One glutamate, set on a helix of Protease I, stands out at this site: the CDR2 loop of the starting nanobody addresses it with a run of backbone hydrogen bonds. The nanobody is a 124-residue VHH, and Protease I is its target.

Target sequence: MTTSLAHKRVAILATNGFEQSELFHPLNALKEANVKVDIISLEKGSIKGWDEDNWGESIKVDLTLQEAKSENYDALVLPGGLFNPDTLRTSNAAIAFIKDFFADEKQRPVAAVCHGPWLLIEAGIVKGRNLTSYPSIQTDLRNAGANWQDAQVLIDGQIITSRNPDDLPAFSEQIIKALSA

Starting binder sequence: EVQLVESGGGLVQPGGSLRLSCAASGFNFGLYNMSWVRQAPGKGLEWVAVISLFGRMIDYVDSVKGRFTISRDNAKKSLYLQMNSLRAEDTAVYYCARHYRFTLTESDLGRLVRGQGTLVTVSS

Backbone model:
């Protein structure tokens, strides 16, 4: 593949308790497409994933939110889990980082899966948008003004959303497609 | 329940060929990098080959490059290893394994989710 995404850089924003597959699948898919990926988090070190009913694998943090500059990234990926988005939604730095992707005309992709769309609610950018998520938070999204739908993947402008780990092949494919546009 | 079931092993003469298969069930096969690892009699585990989610990234241990070909079929939830020009030193139990990181360290090998294995014996 001579025309590649090697000049593209993607941020995955996550903290402890990320759904393991929802971080690793887009990470692996993006790397397979020759995209550079940084794991952005609250603190230096490593973050630990969640694997079904227990803690899973750790991954090293590349940059903290204090170190990261949103303008350096061509897309943002927000994995789910429960602890991960629940913690991140309370961080002013995390929400500001997410908002930056919506603050200009570049239409850089922002992809959120499972409970990751909680972060889009906190960023105040879901009103009038067609979105999906893990079904348990659909009322949260509707109350925030979104048009929630039960779909494998939804694309609304720069926003890409999916429901659960079964949707990850479609989720990751759409992120890569959006980067290629 | 996660299951990985290897098959296709057997007795073969040096220079011969075998095709190993691995049937996966109980998990979303397409979410994982897949590897073949092997254990020669009385030895530790050795990583043999890895294939990425969509098959675009593939790597082999040097001793099998040019002789072995790893492939996967995500629709059939299956992993394969075509082994050509087999040598006595390829004799081992071969295991199919799933994992998140593409590159495995030595310490990772003992912690892999893998099947029960299939025996390959290369002997005159």
């Amino acid at each position: 593949m001579t025309t590649s995404l090697a000049h593209k850089r993607v941020a995955i924003l996550a903290t402890n308790g990320f759904e393991q597959s929802e971080l690793f699948h887009p990470l692996n898919a993006l790397k397979e497409a020759n995209v550079k990926v940084d794991i952005i988090s609250l603190e230096k070190g490593s973050i630990k994933g969640w694997d079904e009913d227990n803690w899973g694998e750790s991954i090293k943090v590349d940059l903290t939110l204090q170190e990261a500059k949103s303008e350096n990234y061509d897309a943002l990926v927000l994995p789910g889990g429960l602890f991960n988005p629940d913690t991140l939604r309370t961080s002013n730095a995390a929400i500001a980082f997410i908002k930056d992707f919506f603050a200009d005309e570049k239409q850089r992709p922002v992809a959120a899966v499972c409970h990751g769309p909680w972060l889009l609610i906190e960023a105040g950018i879901v009103k009038g948008r067609n979105l999906t998520s893990y079904p348990s938070i659909q009322t949260d999204l509707r109350n925030a003004g979104a048009n929630w739908q039960d779909a494998q993947v939804l694309i609304d402008g720069q926003i890409i959303t999916s429901r659960n780990p079964d949707d990850l092949p479609a989720f990751s494919e759409q992120i890569i497609k959006a980067l290629s546009a | 329940e996660v299951q990985l079931v290897e098959s296709g092993g057997g007795l073969v003469q040096p220079g011969g060929s075998l095709r190993l298969s691995c049937a996966a069930s109980g998990f979303n096969f397409g979410l994982y990098n897949m590897s073949w690892v092997r254990q020669a009699p009385g030895k530790g585990l050795e990583w043999v080959a890895v294939i990425s989610l969509f098959g675009r990234m593939i790597d082999y241990v040097d001793s099998v490059k040019g002789r072995f070909t790893i492939s996967r079929d995500n629709a059939k939830k299956s992993l394969y290893l075509q082994m050509n020009s087999l040598r006595a030193e390829d004799t081992a139990v071969y295991y199919c394994a799933r994992h998140y990181r593409f590159t495995l360290t030595e310490s990772d090998l003992g912690r892999l989710v893998r099947g029960q294995g299939t025996l390959v014996t290369v002997s005159s």

Numbering runs sequentially along each chain and follows no antibody scheme. The glutamate is target E32, engaged by binder residues 52 to 57. Binder L31, in CDR1, rests against target H25, L168 and P169. In CDR3, binder Y100 lies along target Q20, S21 and F24, and binder R101 pairs with target E57. Every structure and outcome here is a computed prediction, and none is measured at the bench.

## Mutant 1: L53→V

With L53→V in CDR2, the modelled interface improves greatly over the start. Valine keeps the leucine's contacts with target H25, N28 and A29, though the backbone hydrogen bond to target E32 goes. Elsewhere, binder F54 reaches target H25, binder L31 reaches target P165, and binder N28 gains a hydrogen bond to target D166. A shorter side chain probably lets both loops settle closer to the target. This becomes the best design so far.

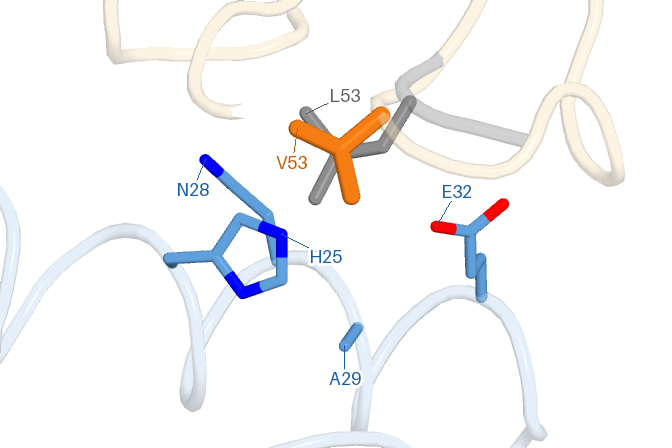
L53→V beside target H25, N28, A29 and E32, with the old side chain in gray, the new one in orange and target residues in blue. In every panel, a dashed line is a polar contact in that particular model; a bond that most other predictions lack is treated as absent in the text.

## Mutant 2: N33→F, D108→E, G110→R

Combining N33→F in CDR1 with D108→E and G110→R in CDR3 is predicted to be severely damaging. No reliable binding pose emerges. Beforehand, binder N33 only grazes target N28, and the other two positions make no lasting contact. A phenyl ring may be too bulky at 33, but the three effects cannot be separated. None is kept.

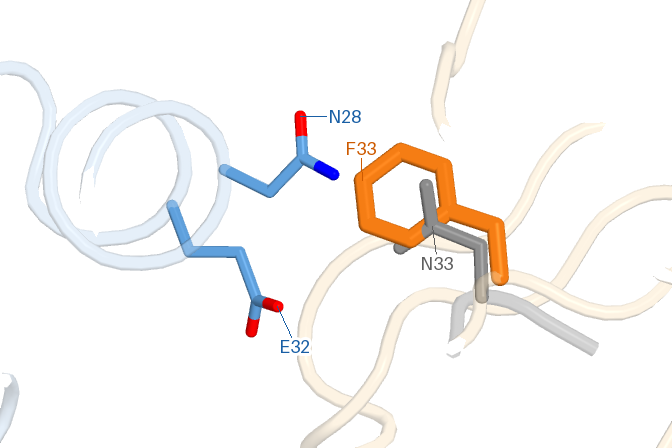
N33→F near target N28 and E32.

## Mutant 3: N33→L

N33→L alone underperforms the best design so far by a wide margin in silico and is set aside. The asparagine's light touch on target N28 gives way to no steady contact. CDR2 also loosens: binder V53 leaves target A29, binder F54 leaves target S172, and binder G55 loses its backbone hydrogen bond to target E32. In this background, leucine seems to disturb the neighbouring loop.

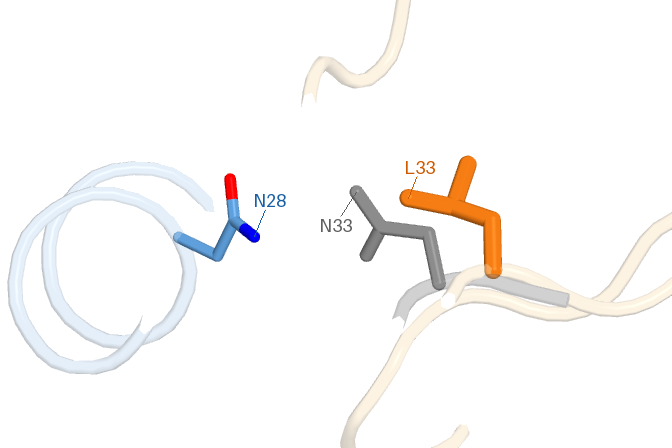
N33→L beside target N28.

## Mutant 4: R101→L

R101→L in CDR3 is predicted to be tolerated, leaving the design about level. Arginine forms a salt bridge with target E57 and a hydrogen bond to the backbone of target S58, whereas leucine leans on target F24. The hydrophobic contact apparently offsets the lost polar ones. Mutant 1 remains the best design so far.

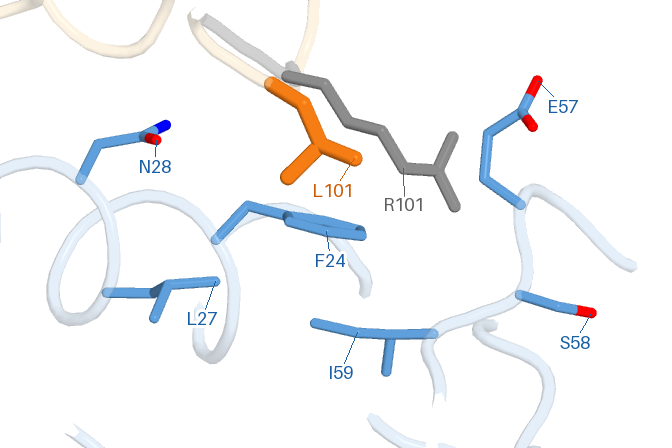
R101→L among target F24, L27, E57, S58 and I59.

## Mutant 5: V53→I

V53→I is predicted to weaken binding. Isoleucine meets target H25, N28 and A29 just as valine does, but binder F54 loses touch with target S172. Both leucine and isoleucine are a carbon larger than valine and both fare worse, which suggests that room against this helix is tight. Valine stays.

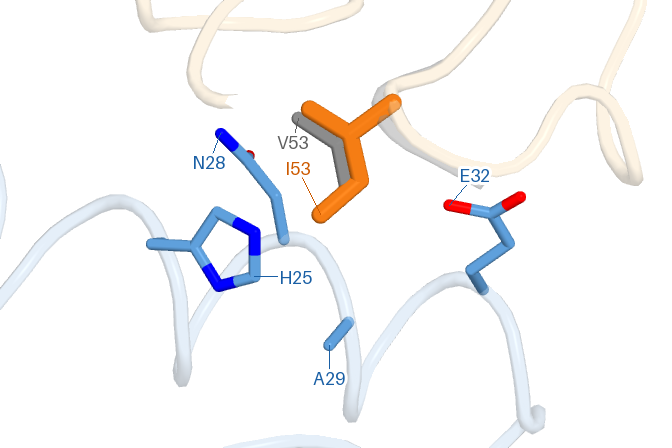
V53→I against target H25, N28, A29 and E32.

## Mutant 6: L31→N, S52→G

Together, L31→N in CDR1 and S52→G in CDR2 are predicted to be advantageous. Asparagine keeps the leucine's contacts with target H25 and L168, gives up target P169, and now hydrogen-bonds to the backbone of target P165. Glycine surrenders the serine's hydrogen bond to target E32, while the backbone of binder V53 regains its own. Binder F54 stops resting against target E32, and binder R56 loses a salt bridge to target E173.

An amide suits an exposed backbone carbonyl, and glycine may let CDR2 fit around the glutamate more easily, but neither mutation is tested alone. Both join V53 in the best design so far.

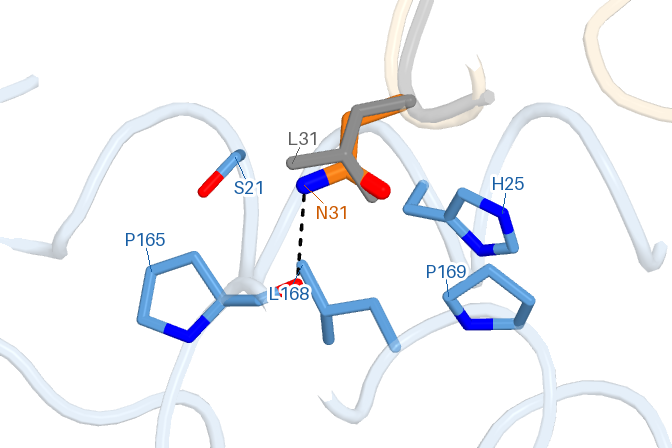
L31→N among target S21, H25, P165, L168 and P169.

## Mutant 7: V53→S, F54→R, Y100→F

The modelled interface deteriorates sharply under V53→S, F54→R and Y100→F, and the binder can no longer be placed with confidence. Before the change, binder V53 and F54 cover target H25 and A29, with the ring extending to target P169 and S172. Binder Y100 lies along target Q20, S21, F24 and E57. Putting polar and charged groups on the largely nonpolar CDR2 patch is a plausible cause, though the lost tyrosine hydroxyl may also matter. All three are dropped.

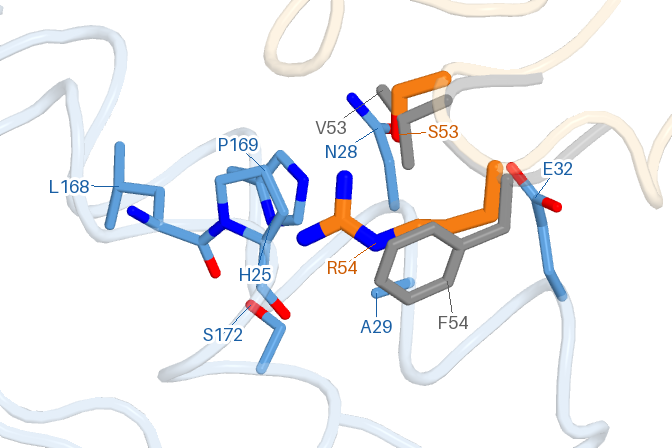
F54→R and V53→S, laid onto the earlier design's pose, with target H25, A29, E32, P169 and S172.

## Mutant 8: N33→F, M57→D, R101→L

N33→F, M57→D and R101→L are predicted to be very harmful as a set and are not kept. There is no trustworthy pose to inspect. Binder M57 had rested on target E32, so an aspartate there could repel it. The ring at 33, shared with mutant 2, is another suspect. R101→L is a less likely one, having been neutral alone.

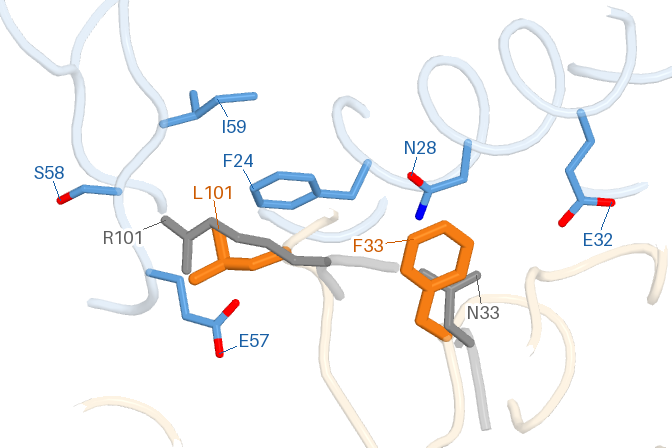
R101→L and N33→F with target F24, N28, E32, E57, S58 and I59.

## Mutant 9: N33→L, R101→L, D108→E

The mutant carrying N33→L, R101→L and D108→E outperforms mutant 6 in silico. Binder L33 now sits against target N28, and binder L101 trades the arginine's polar bonds for target F24 and I59. Position 108 still makes no steady contact. New links join binder Y32 to target Q20, binder R98 to target D51, and binder Y100 to target E57. In exchange, the Y100 ring leaves target Q20 and S21, and binder V53 leaves target N28.

Earlier, N33→L was strongly unfavourable and R101→L neutral, so context evidently matters. Glycine at binder position 52 may make room for L33, although no mutant isolates this. All three mutations enter the best design so far.

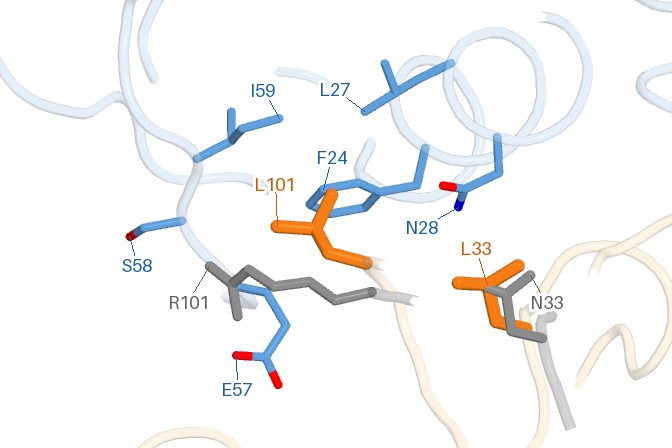
R101→L and N33→L with target F24, L27, N28, E57 and I59.

## Mutant 10: N31→L, L33→V, G52→S

N31→L, L33→V and G52→S are predicted to weaken binding greatly. The two reversions restore old contacts, binder L31 with target P169 and binder S52 with target E32, and valine still reaches target N28. However, the hydrogen bond to target P165 goes, as do the links from binder Y32, G55 and R98 to target Q20, E32 and D51, respectively. This agrees with mutant 6, though V33 may share the blame. Mutant 9 stands.

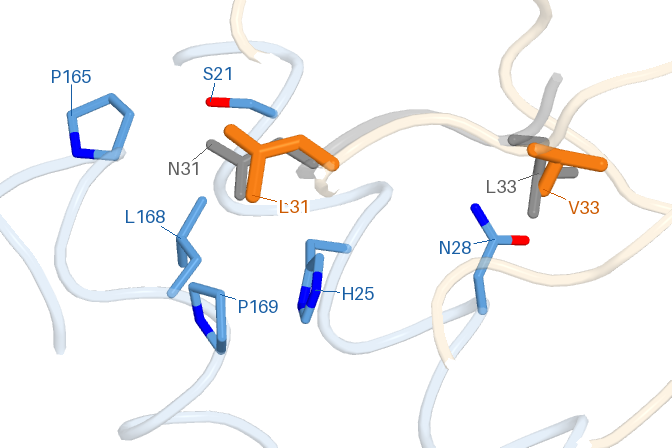
N31→L and L33→V with target H25, N28, P165, L168 and P169.

## Mutant 11: F102→K

F102→K in CDR3 is predicted to be highly damaging on its own. The phenyl ring lies across target N28, K31 and E32, whereas lysine finds no stable partner. Binder Y32 and R98 again lose target Q20 and D51, and binder Y100 returns to target Q20 and S21. The ring probably braces CDR3 against the carbon portions of these polar side chains, a job ill suited to a flexible cation next to target K31. F102 is retained.

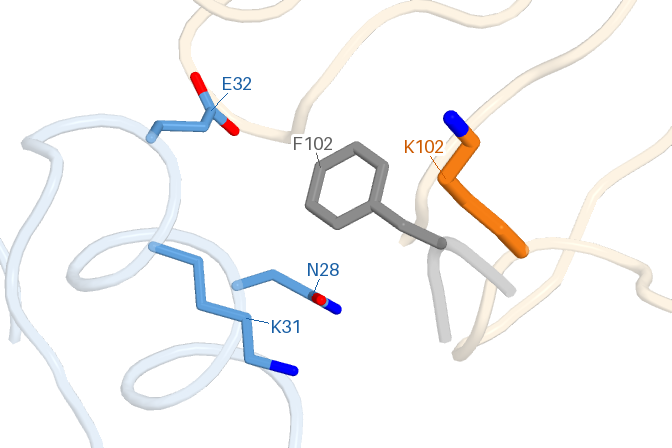
F102→K beside target N28, K31 and E32.

## Mutant 12: V53→L, F102→W, G110→R

With V53→L, F102→W and G110→R, the modelled interface deteriorates markedly. Leucine adds contact with target N28, but binder F54 slips off target H25 and binder N31 off target L168. Tryptophan holds none of the phenylalanine's contacts, and position 110 remains unengaged. Excess bulk at 53 would fit the earlier results, and 102 may have a size limit too, but their shares are unknown. Nothing is carried forward.

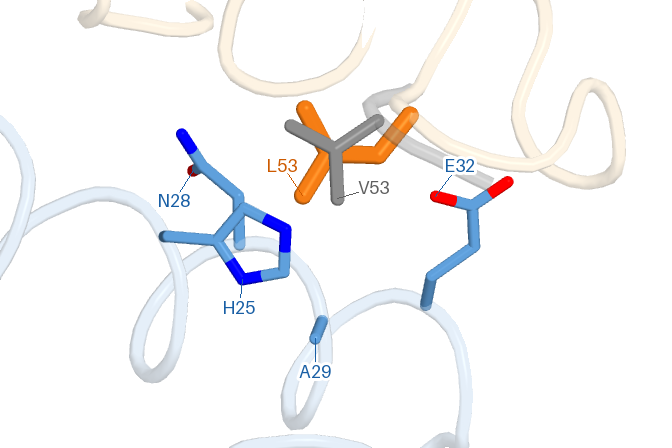
V53→L against target H25, N28, A29 and E32.

## Mutant 13: N28→H, F54→V, Y100→R

Binder mutations N28→H, F54→V and Y100→R underperform heavily in silico and are discarded. Histidine preserves the hydrogen bond to target D166 and adds contact with target P165. Valine touches target A29 and E32 but falls short of target H25, P169, S172 and E173, all reached by the ring. Arginine keeps target F24 and picks up target Q20, yet loses the tyrosine's hold on target E57 despite its complementary charge. The missing aromatic rings seem the likeliest cause.

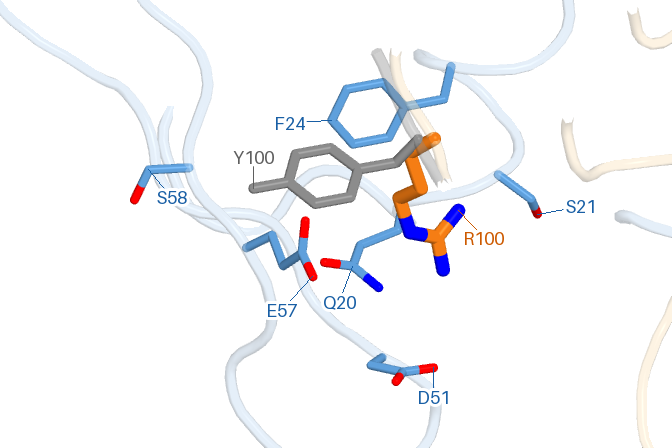
Y100→R among target Q20, S21, F24, D51 and E57.

## Mutant 14: G30→T, N31→Y

The CDR1 pair G30→T and N31→Y is predicted to be strongly harmful. The complex has no dependable pose, so only the old contacts offer clues. Binder G30 just brushes target H25, and binder N31 fits among target H25, P165 and L168. Larger side chains may crowd this spot, or the loop may need glycine's flexibility. Neither mutation is kept.

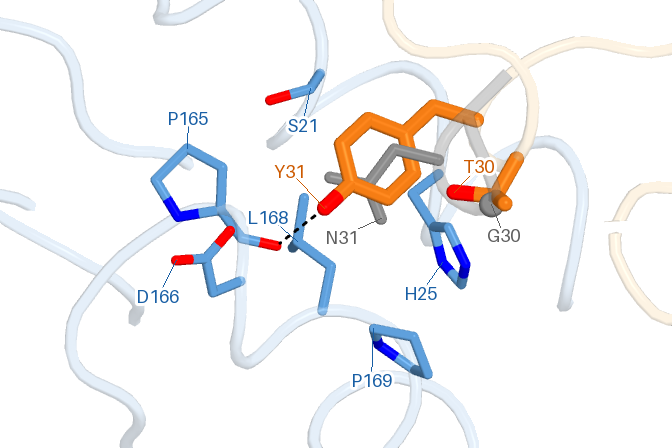
N31→Y and G30→T with target S21, H25, P165, D166 and L168.

## Mutant 15: Y32→H, M57→E, L101→K

Y32→H, M57→E and L101→K are predicted to weaken binding substantially. Histidine loses the tyrosine's hydrogen bond to target Q20. Glutamate touches target E32 as methionine did, which brings like charges together. Lysine keeps target F24, gives up target I59 and recovers arginine-like bonds to target E57 and S58. Meanwhile, binder G55 and R56 each lose a contact with target E32, and binder R98 parts from target D51. Repulsion at 57 would also fit mutant 8, but it is never isolated. These mutations are dropped.

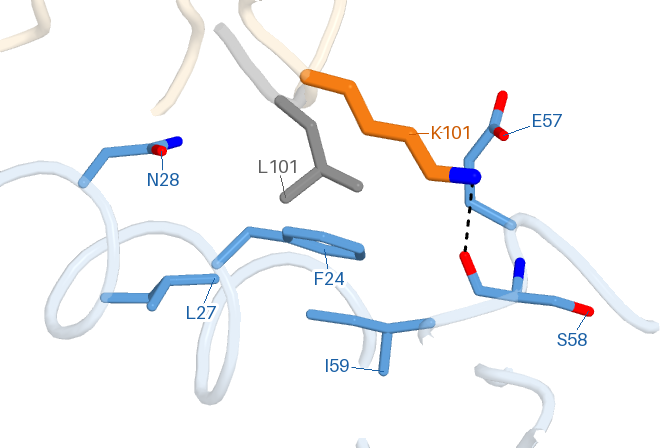
L101→K among target F24, L27, E57, S58 and I59.

## The resulting design

The overall best is mutant 9, which carries L31→N, N33→L, S52→G, L53→V, R101→L and D108→E. It far outperforms the start in silico, and its interface is predicted with confidence.

Final binder sequence: EVQLVESGGGLVQPGGSLRLSCAASGFNFGNYLMSWVRQAPGKGLEWVAVIGVFGRMIDYVDSVKGRFTISRDNAKKSLYLQMNSLRAEDTAVYYCARHYLFTLTESELGRLVRGQGTLVTVSS

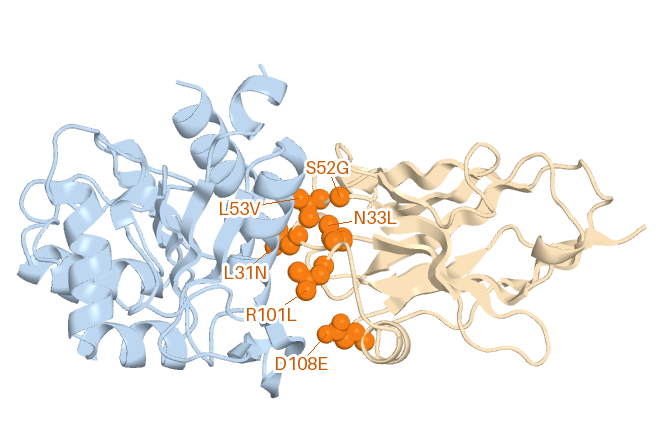
The whole final complex, with the target in pale blue, the binder in pale orange and side chains that differ from the start as orange spheres.

## What this target wants

The predictions favour a CDR2 that holds target E32 through the backbone of binder residues 53 to 56. Compact valine does best at 53, and phenylalanine at 54 spans from target H25 and A29 to target P169, S172 and E173. Glycine at binder position 52 is favoured jointly with asparagine at 31, which bonds to the backbone of target P165.

In CDR3, the clearest preference is for phenylalanine at 102, across target N28, K31 and E32. Binder Y100 and L101 cover target F24, although arginine at 101 does about as well in the one direct comparison. The links from binder Y32 to target Q20 and from binder R98 to target D51 accompany the best design and are easily lost through changes elsewhere. Leucine at binder position 33 is favoured only in combination.

The predictions argue most directly against anything larger than valine at binder position 53 and against lysine at 102. On the weaker evidence of combined mutations, they also discourage aromatic bulk at 31 or 33, acidic residues at 57, and giving up the rings at 54 and 100.